User: The target is a hemerythrin-like domain-containing protein from Holophagaceae.

Target sequence: MLIQWSPKFATGNALVDRQHQALFEAVNAFDENLEAGMSRERLDETLDFLARYVQEHFSTEEFLMLGAGFPGLARHKQEHDRLIARVKFIRDLRDQDPALVPAEGLARFLGDWLQSHILGWDLALFDHLRTHPQPGAPQ

Starting minibinder: MSAAELEMTIMELIKEILSSKHGVSKKAIKRLEKLGKELEDEDPDGPDDWWKKLRKETLQRLLKLVEEENEEEEEEEEQ

This is the structural model for those sequences.
């Protein structure tokens, strides 16, 4: 298991916490498939799933930030946009020639980013939302 | 320009150059070299070693293609 979920990652938002856990599982599945010697096609399918799910997850957080008028929205979104751009770059290189993107280490890159982003950005976001409730905002 | 904005600009340029059917522009490569140096100076330390290596190797591959094109042009002119 490359990355391990623990309560320190919990934001307190049930949907976001489920999405974070699903992302942990997807990163671990990519790493496990690589170690098991799965085909390049299977690894590509896993990366494509991760890319789509990450976009959907970021849209969820950005929607919550927008609805709450979160003052840090622009900076937090910039972190999301930066990862999306990196993943698109990786996938575009793979589509040009799979040999340009070594599969070894990719899962660790994504896993390290995910853990760091939750601890450094998401926990602060949801602590803010909890201490500054808005009418109609989900909790 | 923030490091995040600079990196995204660099990634778009690399992608455009790699997909181009019209050859590699020397102007675009010079701009990319300048932006790459600025990014390395401003990019924070962190667990991005795999990513930074991928980005650097991709840039180095582009620079080698430009050098090979220049060498081919010089050889043709000498004939």
């Amino acid at each position: 298991m490359l990355i391990q979920w623990s309560p320190k990652f919990a934001t307190g938002n049930a949907l976001v916490d489920r999405q974070h856990q699903a992302l942990f599982e997807a990163v671990n599945a990519f790493d496990e498939n690589l170690e098991a010697g799965m085909s390049r096609e299977r690894l590509d399918e896993t990366l494509d799933f991760l890319a789509r799910y990450v976009q959907e997850h970021f849209s969820t957080e950005e929607f919550l930030m927008l609805g709450a008028g979160f003052p840090g929205l622009a900076r937090h979104k910039q972190e999301h946009d930066r990862l999306i751009a990196r993943v698109k770059f990786i996938r575009d290189l793979r589509d040009q020639d799979p040999a340009l993107v070594p599969a070894e280490g990719l899962a660790r890159f994504l896993g390290d980013w995910l853990q760091s982003h939750i601890l450094g950005w998401d926990l602060a976001l949801f602590d803010h939302l909890r201490t500054h409730p808005q009418p109609g905002a989900p909790q | 320009m923030s490091a995040a904005e600079l990196e995204m600009t660099i990634m778009e340029l690399i992608k455009e150059i790699l997909s181009s059917k019209h050859g590699v522009s020397k102007k675009a490569i010079k701009r990319l070299e300048k932006l790459g140096k600025e990014l390395e100076d401003e990019d924070p330390d962190g667990p991005d070693d795999w990513w930074k290596k991928l980005r650097k190797e991709t840039l180095q591959r582009l620079l080698k293609l430009v050098e090979e094109e220049n060498e081919e042009e010089e050889e043709e002119e000498e004939q």

Reply: Every structure here is a computed model of the complex, and every binding outcome is a prediction, not a measurement.

User: What does L18Y+D49A+W50Y+W51M do to the starting binder?

Reply: It ranks higher and becomes the reference, the design that later changes build on. In helix 1, Leu18 only grazes the target, whereas Tyr18 rests against target Gln96 and hydrogen-bonds to Asp97. In helix 3, Tyr50 retains tryptophan's packing against target Gly105, Leu106 and Phe109, but its hydrogen bond goes to the backbone of Pro102 instead of Glu104. Met51, like Trp51, meets target Arg86, Phe89, Ile90 and Phe109. Position 49 has no lasting contact either way.

The binder also shifts, leaving target Gln78 and bringing its own Glu7 and Ile10 onto target Phe89. No single change can take the credit.

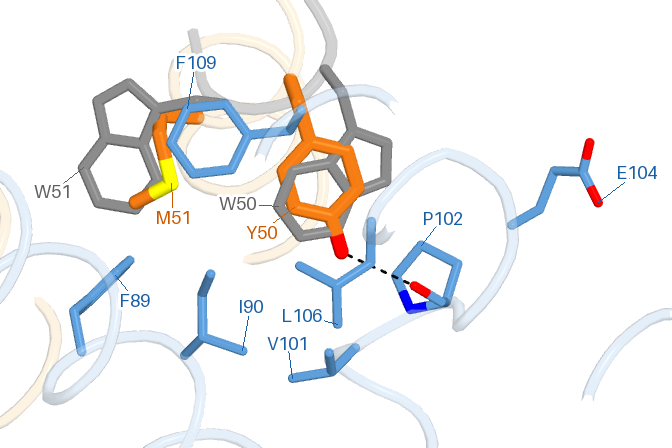
W50Y+W51M near target Phe89, Ile90, Pro102 and Phe109, with old side chains gray, new ones orange and target residues blue. In every panel, a dashed line is a polar contact in that particular model; the description keeps to bonds found in a majority of the models.

User: How does T58S fare?

Reply: Far lower than the reference. Thr58 in helix 3 sits against target Leu100, while serine only brushes Leu93 and Leu100, and the binder moves. Threonine's extra methyl group probably helps seat the helix on this nonpolar surface.

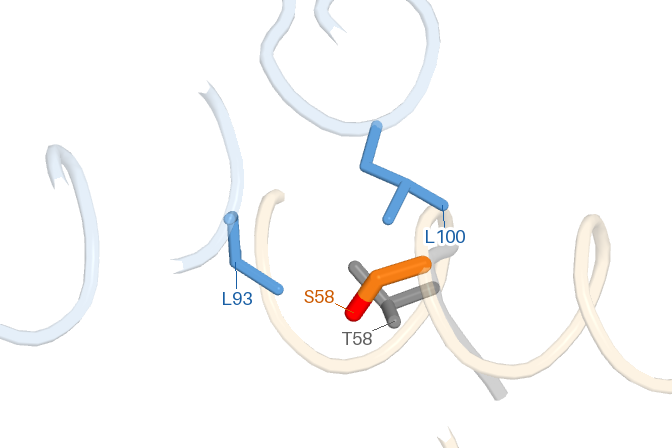
T58S beside target Leu93 and Leu100.

User: What about P47M+M51L+R61L?

Reply: This trial ranks far lower. In the reference, the binder's loop residue Pro47 skims target Phe109, Met51 fills the patch around target Phe89 and Ile90, and Arg61 in helix 3 lies on target Leu100. The variant cannot be placed reliably, so its contacts are unknown. Losing proline's rigidity or methionine's flexible reach might contribute.

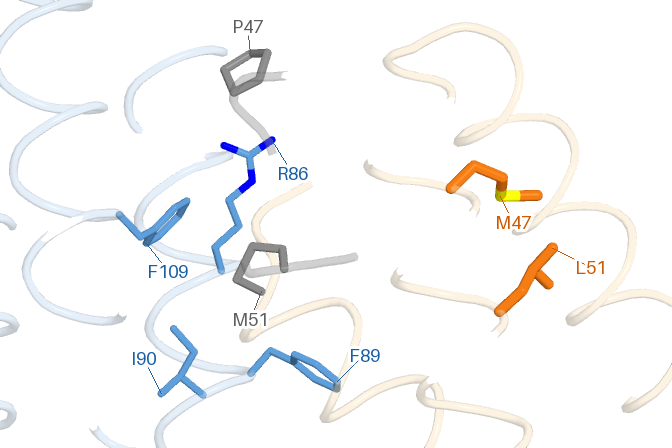
M51L+P47M overlaid on the reference pose, with target Arg86, Phe89, Ile90 and Phe109.

User: And E7M?

Reply: It ranks far lower. Glu7 in helix 1 forms a salt bridge with target Arg82 and leans on Phe89. With methionine, no dependable binding arrangement emerges. An acidic group seems to suit this arginine-bearing edge of the site better than a purely nonpolar side chain.

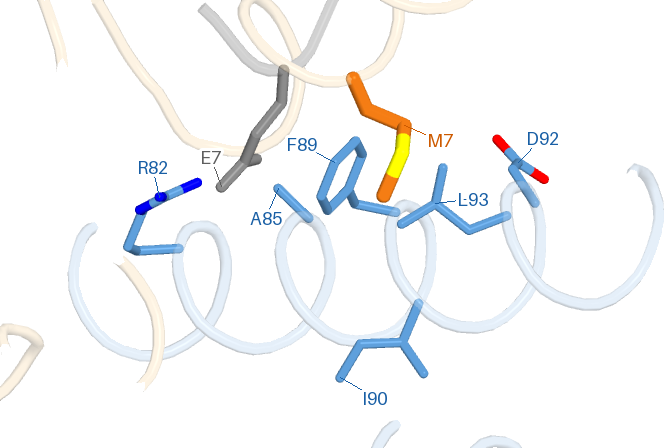
E7M overlaid on the reference pose, near target Arg82, Ala85 and Phe89.

User: What happens with I14A?

Reply: The design ranks higher, so Ala14 joins the reference. Ile14 in helix 1 presses against target Gln96, which alanine hardly reaches. Elsewhere, binder Tyr18 gains contact with target Leu100, and binder Thr58 with target Leu93. Removing bulk may let these neighbors settle closer.

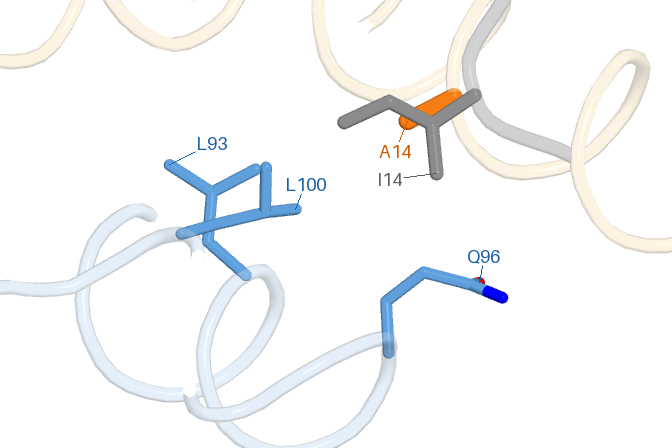
I14A with target Leu93, Gln96 and Leu100.

User: How does Y18K+D48H+L54E compare?

Reply: It ranks far lower, with no trustworthy model of the complex. The changes remove the tyrosine that bonds to target Asp97, the loop aspartate paired with target Arg86, and the helix 3 leucine nestled among target Phe89, Leu93 and Val101. Burying a charge at position 54 is plausibly costly, though this trial does not isolate it.

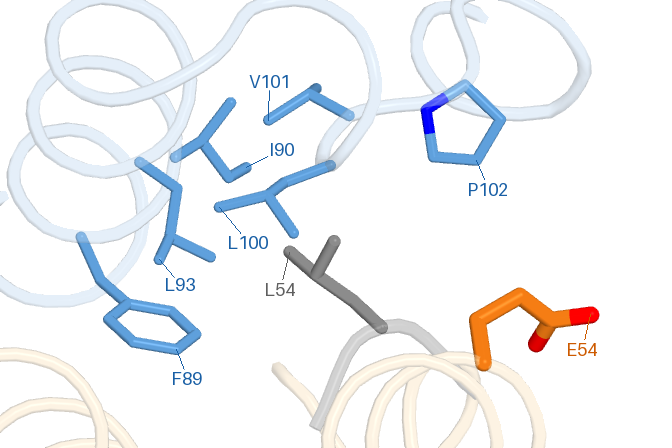
L54E overlaid on the reference pose, among target Phe89, Leu93 and Val101.

User: What comes of I10M+L54I+R55H+R61Y?

Reply: A far lower ranking. Binder Ile10, Leu54 and Arg55 all touch target Phe89 in the reference, and Arg61 touches target Leu100. Reshaping so much around one aromatic ring may spoil the fit, but the variant's placement is too uncertain to tell.

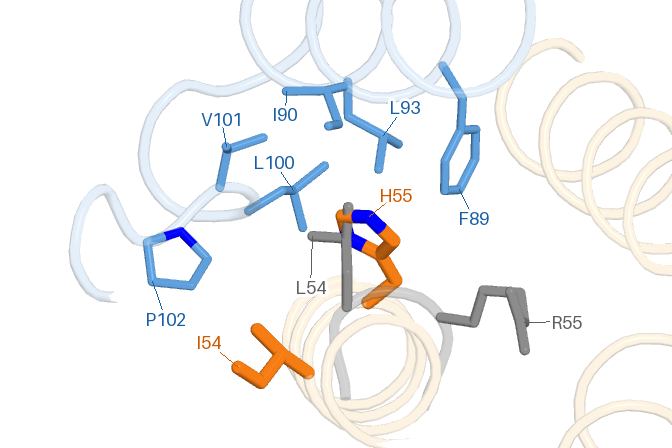
L54I+R55H overlaid on the reference pose, near target Phe89, Leu93 and Val101.

User: And L54M alone?

Reply: That ranks lower. Methionine keeps leucine's contacts with target Phe89, Leu93 and Val101 and adds Ile90, while binder Glu7 gains a salt bridge to target Arg86. The contacts therefore do not explain the drop. Leucine's shape may simply match this hollow better.

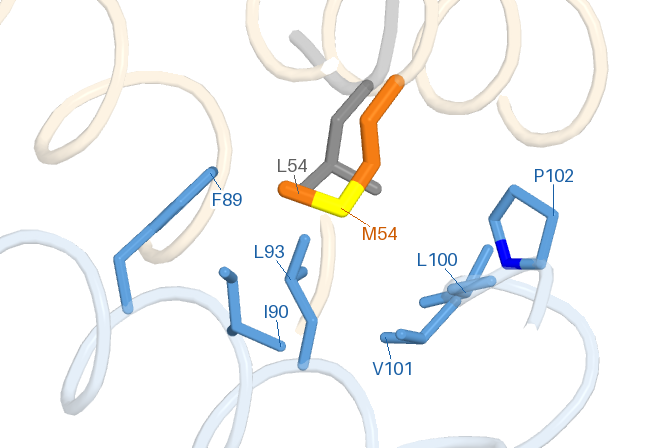
L54M among target Phe89, Ile90, Leu93 and Val101.

User: Where does E7D+Y18L+M51L+L54F land?

Reply: It ranks far lower. Asp7 still meets target Phe89, and Phe54 extends leucine's contacts to target Ile90 and Pro102. However, Leu18 gives up the hydrogen bond to target Asp97 and the contact with Leu100. Leu51 no longer reaches target Phe89 or Ile90, and binder Arg55 also leaves that phenylalanine. These losses may outweigh anything the larger ring adds.

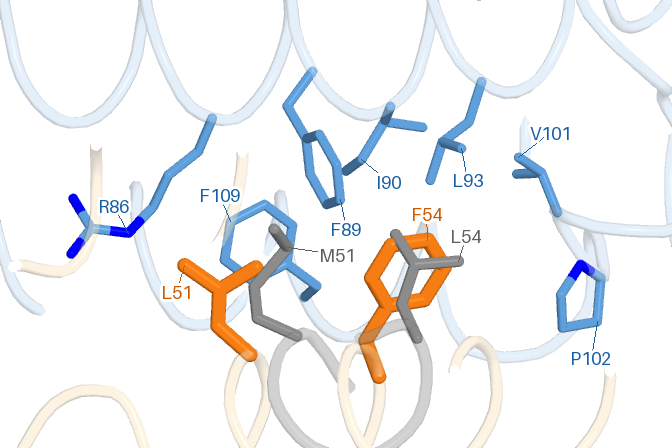
L54F+M51L with target Arg86, Phe89, Ile90, Leu93 and Phe109.

User: What about D48Y+L54I+R61K?

Reply: The variant ranks far lower. Tyr48 loses the salt bridge to target Arg86, Ile54 exchanges leucine's partners for target Pro102, and Lys61 does not hold on to target Leu100. The binder shifts, taking Tyr18 off target Leu100 and breaking the hydrogen bond from Tyr50 to the target backbone. The disruption thus spreads beyond the changed positions, with no single culprit identifiable.

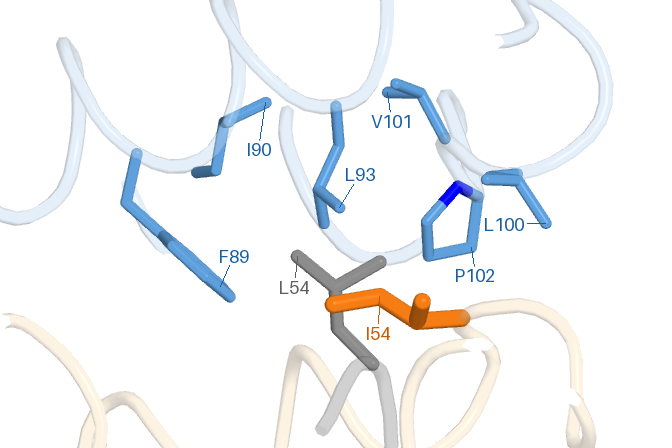
L54I near target Phe89, Leu93, Val101 and Pro102.

User: How does A14S+Y50F+L54Y rank?

Reply: Far lower than the reference. Ser14, like alanine, makes only glancing contact. Phe50 preserves the aromatic packing but lacks the hydroxyl that bonds to the backbone of target Pro102. Tyr54 finds a hydrogen bond to the backbone of target Leu100, yet binder Tyr18 loses that residue and Met51 loses target Ile90. A large ring at position 54 may displace its neighbors.

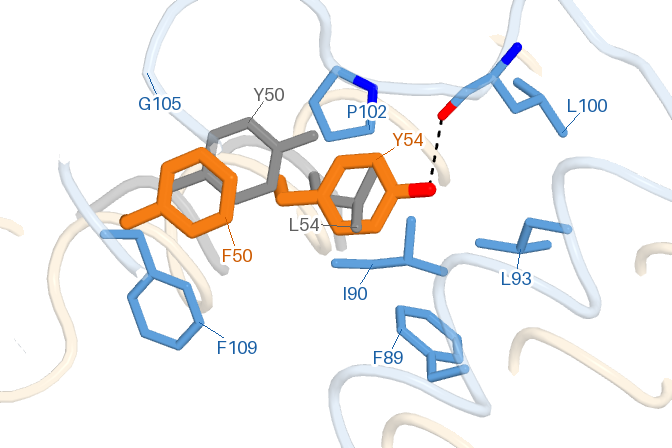
L54Y+Y50F with target Phe89, Leu100, Pro102 and Phe109.

User: What does M11E+Y18Q+Y50S do?

Reply: It ranks far lower, and the models settle on no convincing placement. Met11 in helix 1 spans target Phe89, Asp92, Leu93 and Gln96 in the reference, so glutamate there could be repelled by Asp92. Replacing both tyrosines also removes rings that combine broad packing with a well-placed hydroxyl.

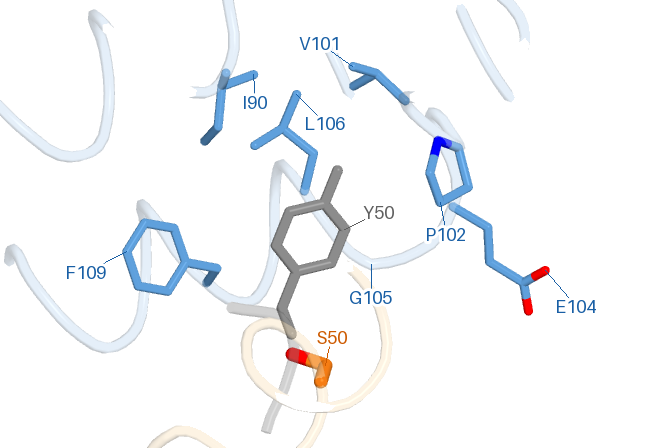
Y50S overlaid on the reference pose, near target Pro102, Gly105, Leu106 and Phe109.

User: And Y18Q+R55S+T58Q?

Reply: This combination ranks far lower. Gln58 keeps target Leu93 and hydrogen-bonds to Gln96, but leaves Leu100. Gln18 loses tyrosine's hold on target Asp97 and Leu100, while Ser55 scarcely reaches target Phe89, which binder Leu54 also loses. The new polar contacts, including a salt bridge from binder Glu7 to target Arg86, apparently cannot replace that packing.

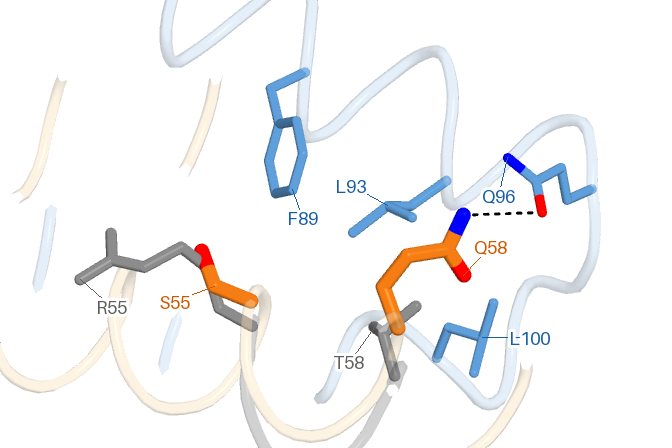
T58Q+R55S beside target Phe89, Leu93, Gln96 and Leu100.

User: What is the result of E7D+K15R+R61K?

Reply: It ranks higher and becomes the reference. Asp7 stays acidic and stays against target Phe89. In helix 1, Lys15 merely brushes target Gln96, whereas Arg15 forms a salt bridge with target Asp92. Lys61 retains arginine's contact with target Leu100 and adds a hydrogen bond to the backbone of Ala99.

The likely benefit is that polar contacts arrive without sacrificing packing. Still, E7D and R61K also occur in lower-ranking combinations, and none of these changes is tested alone.

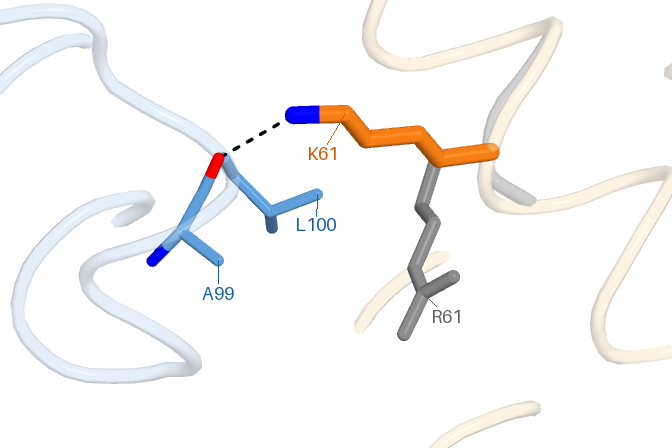
R61K beside target Ala99 and Leu100.

User: How about I10M+A14Y+Y18N+P47W?

Reply: That ranks far lower, with no reliable complex to inspect. Tyr14 adds bulk near target Gln96, where trimming is favored, and Asn18 is probably too short to reproduce tyrosine's contacts with target Asp97 and Leu100. The effects of Met10 near target Phe89 and Trp47 near target Phe109 cannot be separated out.

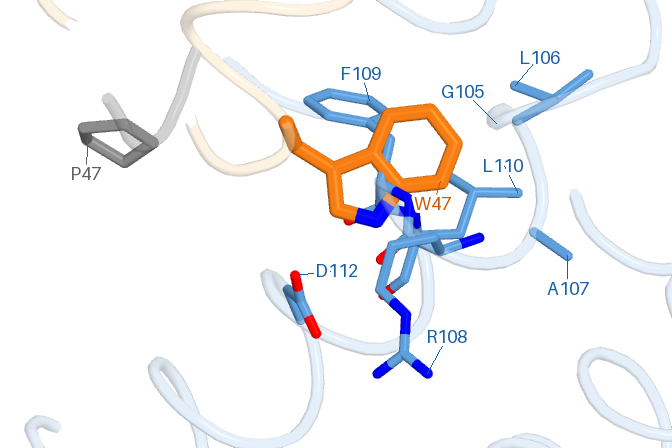
P47W overlaid on the reference pose, near target Gly105, Arg108 and Phe109.

User: What does A4R do?

Reply: The ranking is about the same, and the reference stays. Neither alanine nor arginine at this early helix 1 position makes lasting contact with the target, which probably explains the indifference.

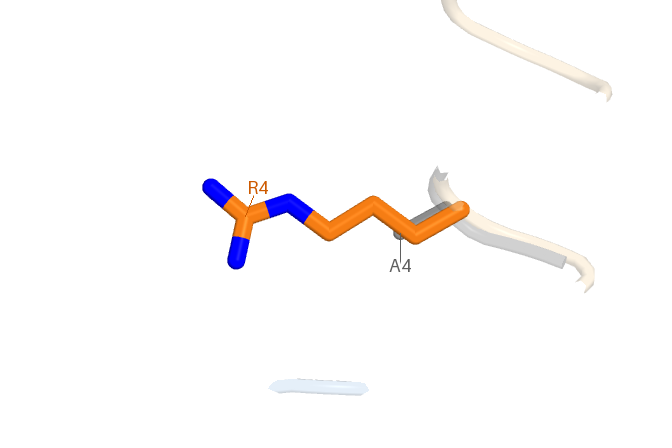
A4R, with no target residue close enough to draw.

User: And A4R+L35M+D45V?

Reply: It ranks roughly level and is not carried forward. Binder position 4, position 35 in helix 2 and loop position 45 have no persistent target contact before or after. Binder Met11 trades target Gln96 for Phe89 without evident benefit.

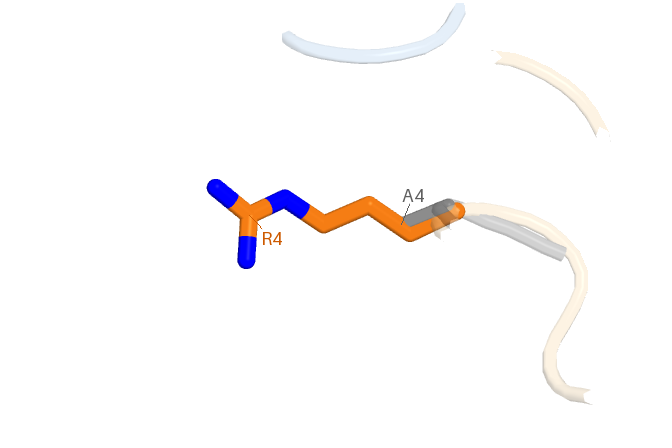
A4R in the combined variant, with no target residue near enough to show.

User: Which design is best overall?

Reply: The one carrying E7D+I14A+K15R+Y18 in helix 1, where Tyr18 comes from L18Y, and D49A+W50Y+W51M+R61K in helix 3. It ranks far higher than the start, and its interface is predicted with confidence.

Final sequence: MSAAELDMTIMELAREIYSSKHGVSKKAIKRLEKLGKELEDEDPDGPDAYMKKLRKETLQKLLKLVEEENEEEEEEEEQ

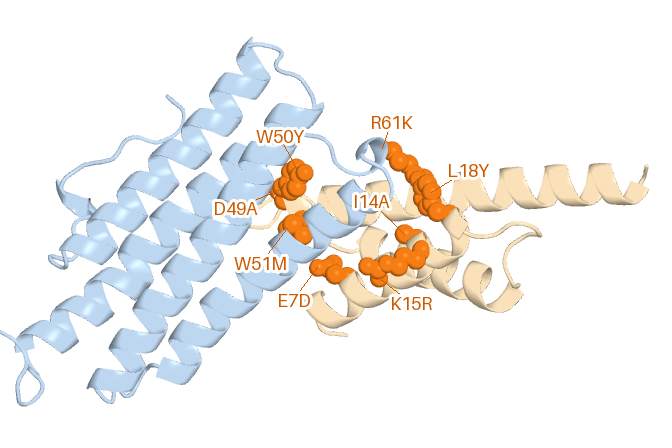
The whole final complex, with the target pale blue, the binder pale orange and side chains that differ from the start as orange spheres.

User: What does this target want from a binder?

Reply: The predictions favor closely fitted nonpolar side chains over target Phe89, Ile90, Leu93, Leu100, Val101 and Phe109. Binder helix 3 supplies flexible Met51, Leu54 and Thr58, with single changes supporting leucine over methionine at 54 and threonine over serine at 58. Binder Ile10, Met11 and the long stem of Arg55 extend the packing, while a small alanine at 14 appears to leave room for it.

Around that core, they favor tyrosines at binder positions 18 and 50, which pack while hydrogen-bonding to target Asp97 and the Pro102 backbone. The best design also pairs Asp48 with target Arg86, Arg15 with target Asp92, and Lys61 with the backbone of target Ala99, and it keeps an acid at position 7. Most of these preferences come from combined changes, so their individual weight is uncertain.

The predictions argue against methionine at 7, bulk at 14, replacing either tyrosine, and putting acidic residues at 11 or 54 or large rings at 54. They favor extra contacts mainly when the existing packing survives.